# Mutational analysis of a minibinder against ketosteroid isomerase

The target was ketosteroid isomerase, an enzyme that shifts a double bond in steroids. The site lay mainly on β-strands and adjoining loops, with a mixture of aromatic, aliphatic and charged side chains.

Target sequence: MTREEMDELFERHCAAEAANDVDAIMDTLAEDVEHDAVGDPQGTLRDPAAIAQRYRDLFDAISEDKMETVHRYYGEDFFVDESHWYGRATGTFLGIPGGNRPIDFRILHVCEIRDDKISRENVWLDTAAIMQQLTAPA

Starting design, a helical minibinder of 66 residues: MKKEDLSEFELKIFKRNLKNKIRLYEIIKNNPEAKEQISEFFKKSGFEKIFEFFLKLIKEGKIELN

Here is the predicted structure of the unmutated complex.
Amino acid sequence: MTREEMDELFERHCAAEAANDVDAIMDTLAEDVEHDAVGDPQGTLRDPAAIAQRYRDLFDAISEDKMETVHRYYGEDFFVDESHWYGRATGTFLGIPGGNRPIDFRILHVCEIRDDKISRENVWLDTAAIMQQLTAPA
Amino acid sequence: MKKEDLSEFELKIFKRNLKNKIRLYEIIKNNPEAKEQISEFFKKSGFEKIFEFFLKLIKEGKIELN
């Protein structure tokens, strides 16, 4: 997969996330994808129904305004994207009531590729920054 | 963070996160720019300190990575 093809794949994945379109998100993932979000108590998920539910739960917790790529690095069958996310905590996020507060934080997406799909997605959130923003005085 | 202070669940989560970090660094090992920027992310986010503590426990044989 070329860098341009990886960019198009990831941009389609992120656009689906911004639209809260779980079916479109799942279309960018391999059938046997491993999905792992740092800090998620369910850990690594391989069941498509469980992964879809993880995204629905996420969309109940936060609402995205925008996400901007800061750095992206490419290998033969992977990319690593570091982005900055902006939005609101519209529900309980990381166990903390969001209060519809604006939050912004750095995200790292580690995506391995097989057969033109994301075969493994490992997501890292700056949880310290999120917790600091959600617990600050209003 | 002491091993005695970690719940069994929290310990499982930290072990998984460490394995994911090791995998990440292996796949970027030949890209110095990626290593620098990703290391800066882990440092600023506080994950680096957590990993250093956890790696010490593994090195001392107090916990096992599997």
């Amino acid at each position: 997969m070329t860098r341009e093809e990886m960019d198009e794949l990831f941009e389609r994945h992120c656009a689906a996330e911004a639209a809260n379109d779980v079916d479109a998100i799942m279309d960018t993932l391999a059938e046997d994808v491993e999905h792992d979000a740092v800090g998620d108590p369910q850990g690594t998920l391989r069941d498509p129904a469980a992964i879809a539910q993880r995204y629905r739960d996420l969309f109940d917790a936060i609402s995205e305004d925008k996400m901007e790529t800061v750095h992206r690095y490419y290998g033969e069958d992977f990319f690593v994207d570091e982005s900055h996310w902006y939005g609101r905590a519209t529900g309980t996020f990381l166990g903390i009531p969001g209060g519809n507060r604006p939050i912004d934080f750095r995200i790292l997406h580690v995506c391995e590729i097989r057969d033109d799909k994301i075969s493994r997605e490992n997501v890292w959130l700056d949880t310290a920054a999120i917790m600091q923003q959600l617990t600050a005085p209003a | 963070m002491k091993k005695e202070d970690l719940s069994e669940f929290e310990l499982k989560i930290f072990k998984r996160n460490l394995k994911n970090k090791i995998r990440l660094y292996e796949i970027i090992k030949n890209n110095p720019e990626a290593k620098e920027q990703i290391s800066e992310f882990f440092k600023k986010s506080g994950f680096e300190k957590i990993f250093e503590f956890f790696l010490k426990l593994i090195k001392e044989g107090k916990i096992e990575l599997n």

No binder was made or assayed; all structures and binding effects were computed. Mutations were confined to the binder, and each variant was built from and compared with the incumbent, the best design up to that point.

## 1. N20T/F41R/F42V

In helix 1, N20 hydrogen-bonded to target D36 and R120. In helix 2, F41 lay against target R106, L108 and W124, and F42 also met W124. In the triple variant, predicted binding was far weaker. No reliable pose emerged, so the cause remained uncertain, although replacing two rings with a charged and a smaller side chain plausibly disrupted hydrophobic packing.

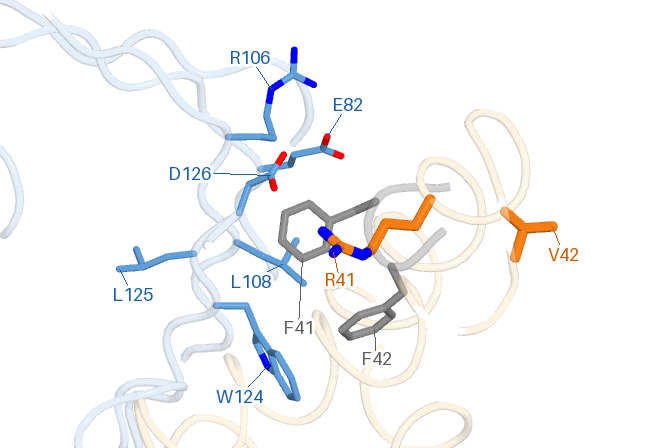
F41R and F42V overlaid on the earlier pose near target R106, L108 and W124, with old side chains gray, new ones orange and target residues blue. These views use one predicted model apiece and draw its polar contacts as dashes; the discussion ignores those that don't recur across predictions.

## 2. K21H/N31I/F42L

K21 in helix 1 and F42 both rested on target W124, while loop residue N31 grazed target Y73. The combination was likely detrimental to predicted binding. I31 packed against target Y73 and F78, and L42 still met W124, but H21 scarcely reached that ring and binder N17 lost it. Altered packing around W124 may have outweighed the gains, which included a salt bridge from binder E40 to target R106.

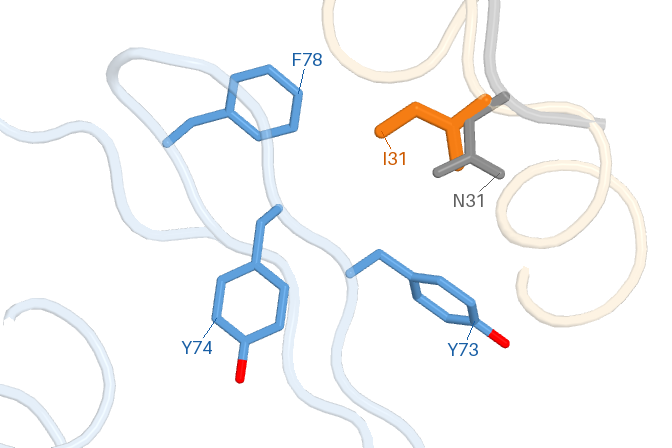
N31I beside target Y73, Y74 and F78.

## 3. N20S/I27L/I38V

N20 bonded to target D36 and R120, I27 in helix 1 touched target F78, and I38 in helix 2 met target V80 and L108. With these mutations, the modelled interaction was reinforced, and the variant became the incumbent.

S20 kept the D36 bond and reached target W124, L27 added target E112, and binder V38 retained L108. Binder R16 and N17 gained hydrogen bonds to the target backbone at P41 and G39, and binder R23 formed a salt bridge with target E34. The smaller serine may have let helix 1 settle closer, but no mutation was tested alone.

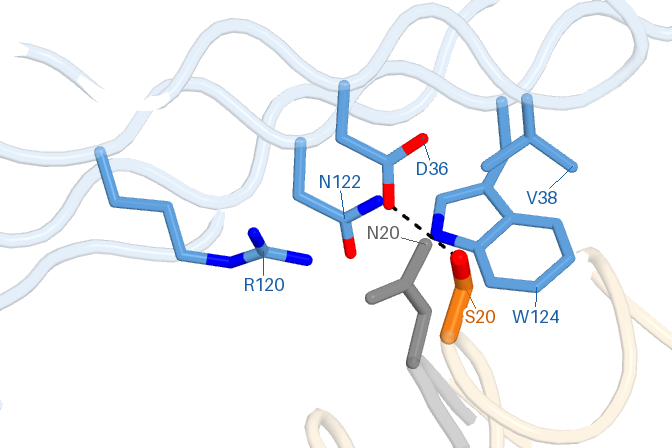
N20S among target D36, R120, N122 and W124.

## 4. F51I

F51 in helix 3 leaned on target W124. With isoleucine there, affinity was predicted to fall sharply. I51 made no lasting target contact, while binder L24 lost target W124 and binder V38 lost target L108. The ring probably both covered the tryptophan and braced neighbouring binder side chains.

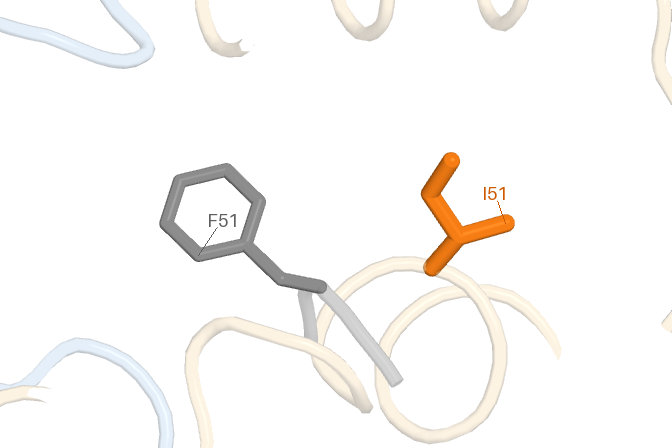
F51I, with the old binder overlaid on the new pose and no target residue near enough to draw.

## 5. I13T/R16G/L24T

Along helix 1, I13 skimmed the target's G39–P41 loop, R16 bonded to the backbone of target P41, and L24 covered target V110 and W124. The variant was assessed as a probably worse binder in the prediction. T13 touched G39, G16 had no stable contact, and T24 exchanged W124 for a hydrogen bond to target N122. Reduced hydrophobic cover or a helix loosened by glycine could have been responsible.

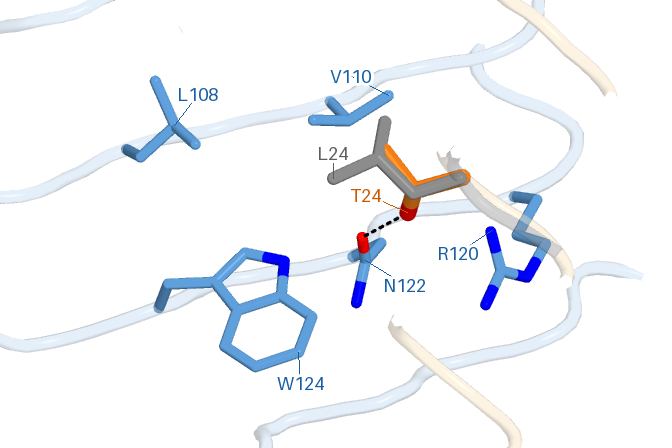
L24T near target V110, N122 and W124.

## 6. R16G/E33Q/F47H

R16 engaged target P41 and G43, E33 in helix 2 lay on target Y73, and F47 in helix 3 met target W124. Following these mutations, the computed complex was less stable. G16 and Q33 made only marginal contacts, whereas H47 kept W124 and bonded to the backbone of target L125. The pose shifted, and binder F9 and N17 lost their hold on the target's V38–P41 loop, which may explain the decline.

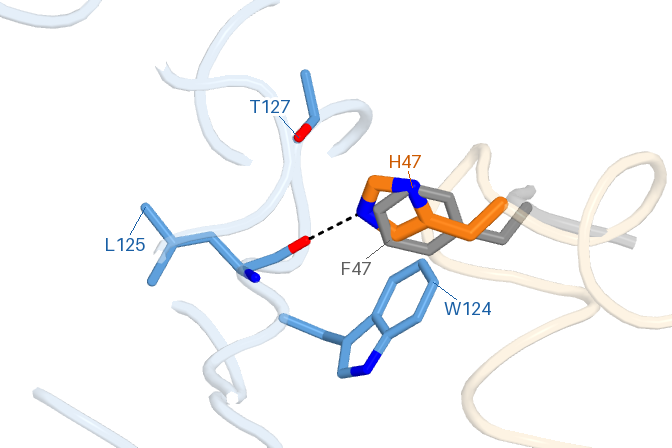
F47H beside target W124, L125 and T127.

## 7. F47H

Here F47, a partner of target W124, was replaced alone. In this variant, predicted binding was about as strong as in the incumbent, which was retained. H47 again stayed on W124 and bonded to the target L125 backbone, perhaps just repaying the cost of burying a polar ring. This pointed to R16G, E33Q or the combination as the source of the preceding loss.

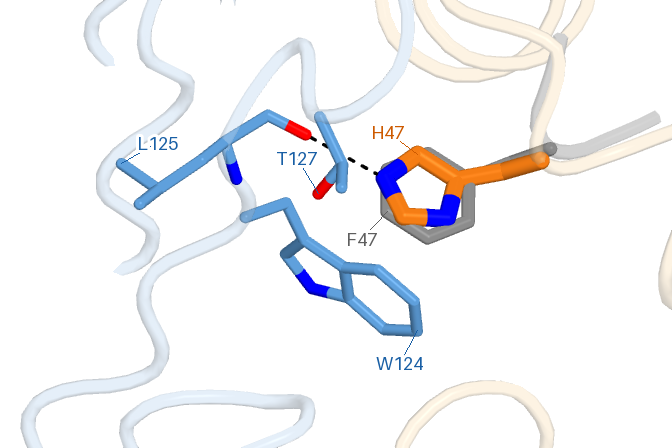
The single mutation F47H with target W124, L125 and T127.

## 8. K3Y

K3, in the N-terminal loop, had no persistent contact with the target. K3Y was predicted to be beneficial for binding, and the variant became the incumbent. Y3 likewise had no stable partner on the target, so the contacts did not explain the gain.

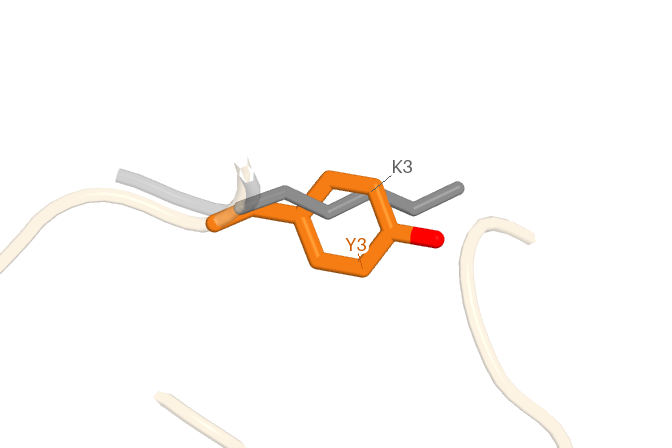
K3Y, with no target residue close enough to show.

## 9. K21Y

In the incumbent, K21 only brushed target W124. Owing to K21Y, the modelled interaction was undermined. Y21 packed on W124, but binder S20 lost that contact, and binder I13 and N17 lost target G39. Despite some new contacts elsewhere, the bulky ring may have eased helix 1 away from the target loop.

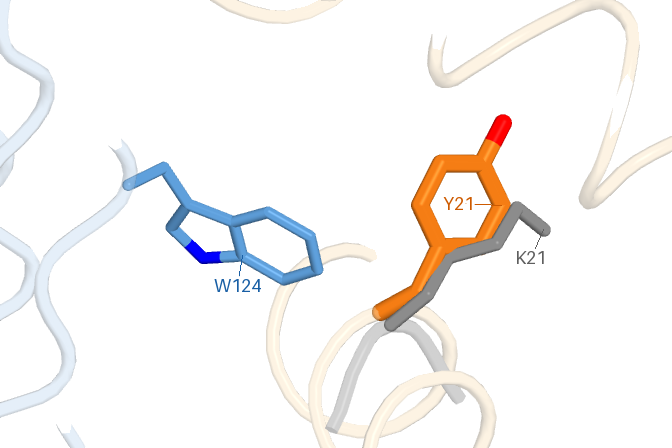
K21Y next to target W124.

## 10. N31Y

N31, between helices 1 and 2, now touched and hydrogen-bonded to target Y73. With tyrosine in its place, affinity was expected to stay about level, and the incumbent stood. Y31 lay against target G75 and F78 and bonded to the backbone of target E76, apparently an even trade for the contacts it gave up.

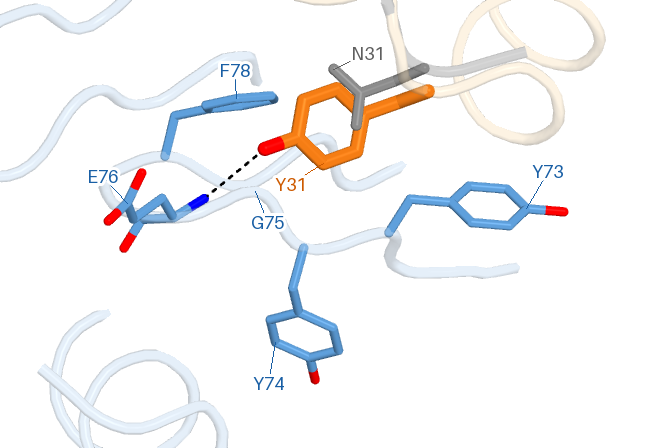
N31Y alongside target Y73, G75, E76 and F78.

## 11. F47H

F47 still rested on target W124, and the mutation was now made in the design carrying Y3. The prediction marked this variant as a probably worse binder. H47 again met W124 and the target L125 backbone, so the contacts did not reveal why a previously neutral mutation carried a cost in this background.

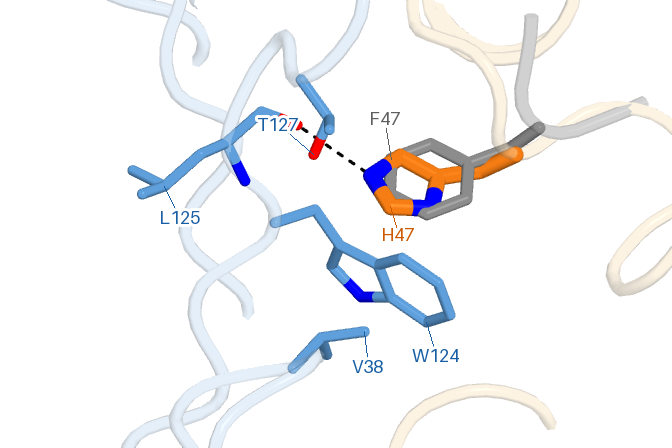
F47H near target V38, W124, L125 and T127.

## 12. K44G

K44 in helix 2 made only glancing contact with target D126. Following K44G, the complex was predicted to be less stable. G44 remained at the fringe of target R106 and D126, and binder F41 gained target E82. With little direct contact lost, the likelier cause was glycine's tendency to destabilize helices.

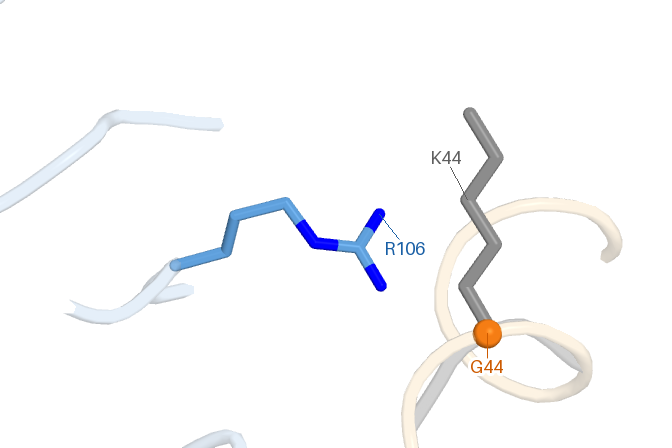
K44G near target R106.

## 13. R16T

R16 bonded to the target P41 backbone and lay against target G43. In the R16T variant, computed binding roughly matched that of the incumbent, which was kept. T16 only grazed G43, and binder I13 lost target G39. The arginine's contacts thus seemed dispensable, suggesting that the R16G variants suffered from glycine itself or from their accompanying mutations.

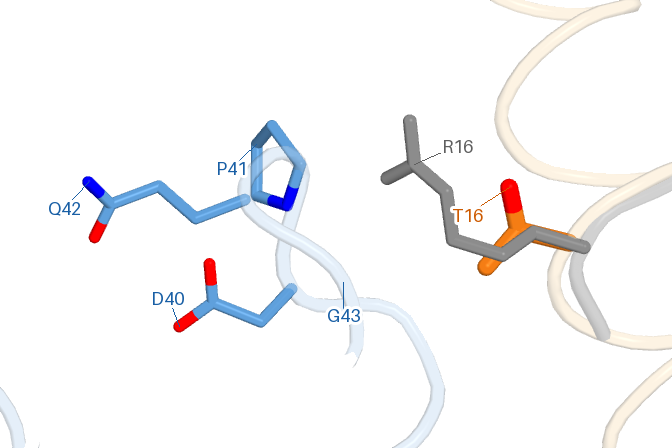
R16T beside target D40, P41, Q42 and G43.

## 14. L24T/Q37A/F51I

L24 and F51 shared target W124, while Q37 in helix 2 bonded to the backbone of target H71 and touched target V80. The set was predicted to be severely detrimental to binding. T24 kept target V110 and bonded to N122, and A37 met target Y73 instead of H71, but neither T24 nor I51 held W124. F51I alone had caused a large loss in an earlier incumbent and may have accounted for much of this one.

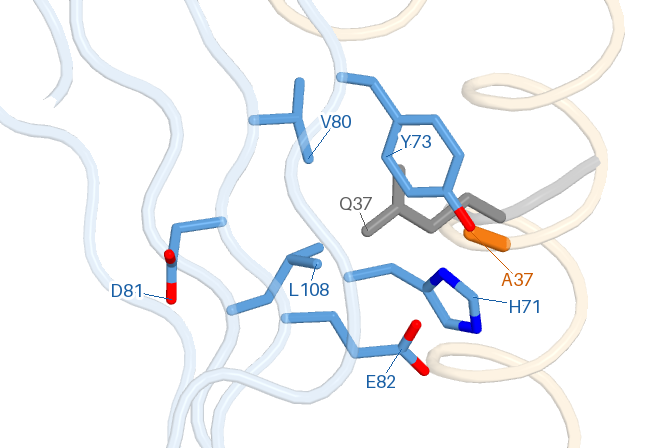
Q37A among target H71, Y73 and V80.

## 15. L27D/A34E/F41I

L27 contacted target F78 and E112, A34 in helix 2 sat on target Y73, and F41 spanned target R106, I107, L108 and W124. With all three replaced, affinity was expected to drop steeply. The binder could not be placed reliably. Plausible causes included carboxylates facing aromatic surface, repulsion from E112 and removal of the F41 ring.

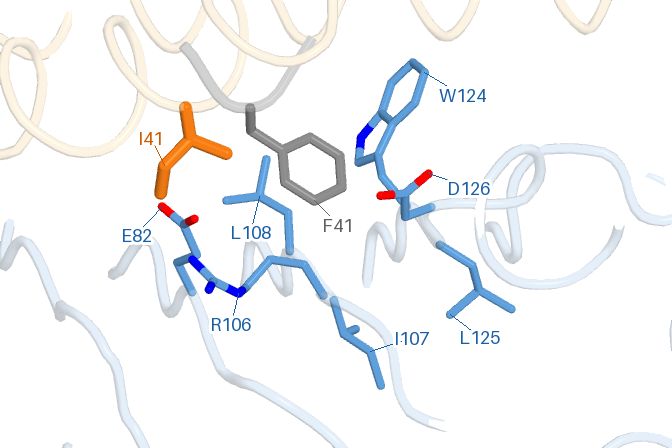
F41I overlaid on the earlier pose near target R106, I107, L108 and W124.

## 16. R23Q

R23 in helix 1 formed salt bridges with target E34 and E112 but lay close to the positively charged target R120. After R23Q, the modelled affinity stayed about the same, and the mutation was not adopted. Q23 hydrogen-bonded to R120, so this bond and relief from repulsion may have offset the lost salt bridges.

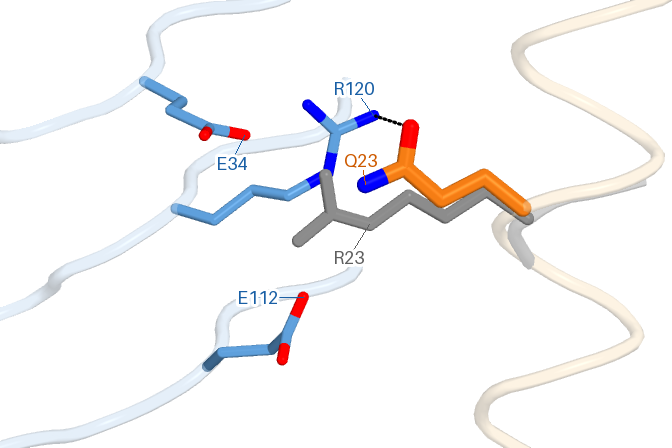
R23Q with target E34, E112 and R120.

## The best design and the target's preferences

The best design carried K3Y/N20S/I27L/I38V. It was predicted to bind far better than the starting design, with a confidently modelled interface.

Final sequence: MKYEDLSEFELKIFKRNLKSKIRLYELIKNNPEAKEQVSEFFKKSGFEKIFEFFLKLIKEGKIELN

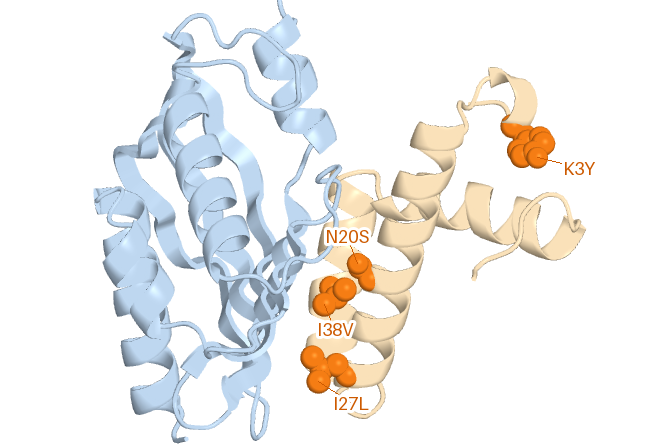
The final complex, with the target pale blue, the binder pale orange and the side chains changed from the start as orange spheres.

The predictions favored hydrophobic cover over target W124, L108 and V110, supplied by binder L24, V38, F41, F42, F47 and F51. The case for phenylalanine was clearest at binder position 51, whereas L24, F41 and F42 were changed only in combinations. Binder L27, I28 and A34 extended this nonpolar face across target F78 and Y73.

Along helix 1, the favored arrangement had a small polar S20 bonded to target D36 and binder N17 bonded to the target G39 backbone, although serine was tested only together with L27 and V38. Tyrosine at binder position 3 helped for no evident reason. The binder tolerated threonine at 16, glutamine at 23 and tyrosine at 31.

The predictions disfavored isoleucine at binder position 51, tyrosine at 21 and variants that put glycine into a helix or charge onto the nonpolar face, while histidine at 47 was neutral at best. Overall, they favored preserving the packing around target W124 over adding hydrogen bonds beside it.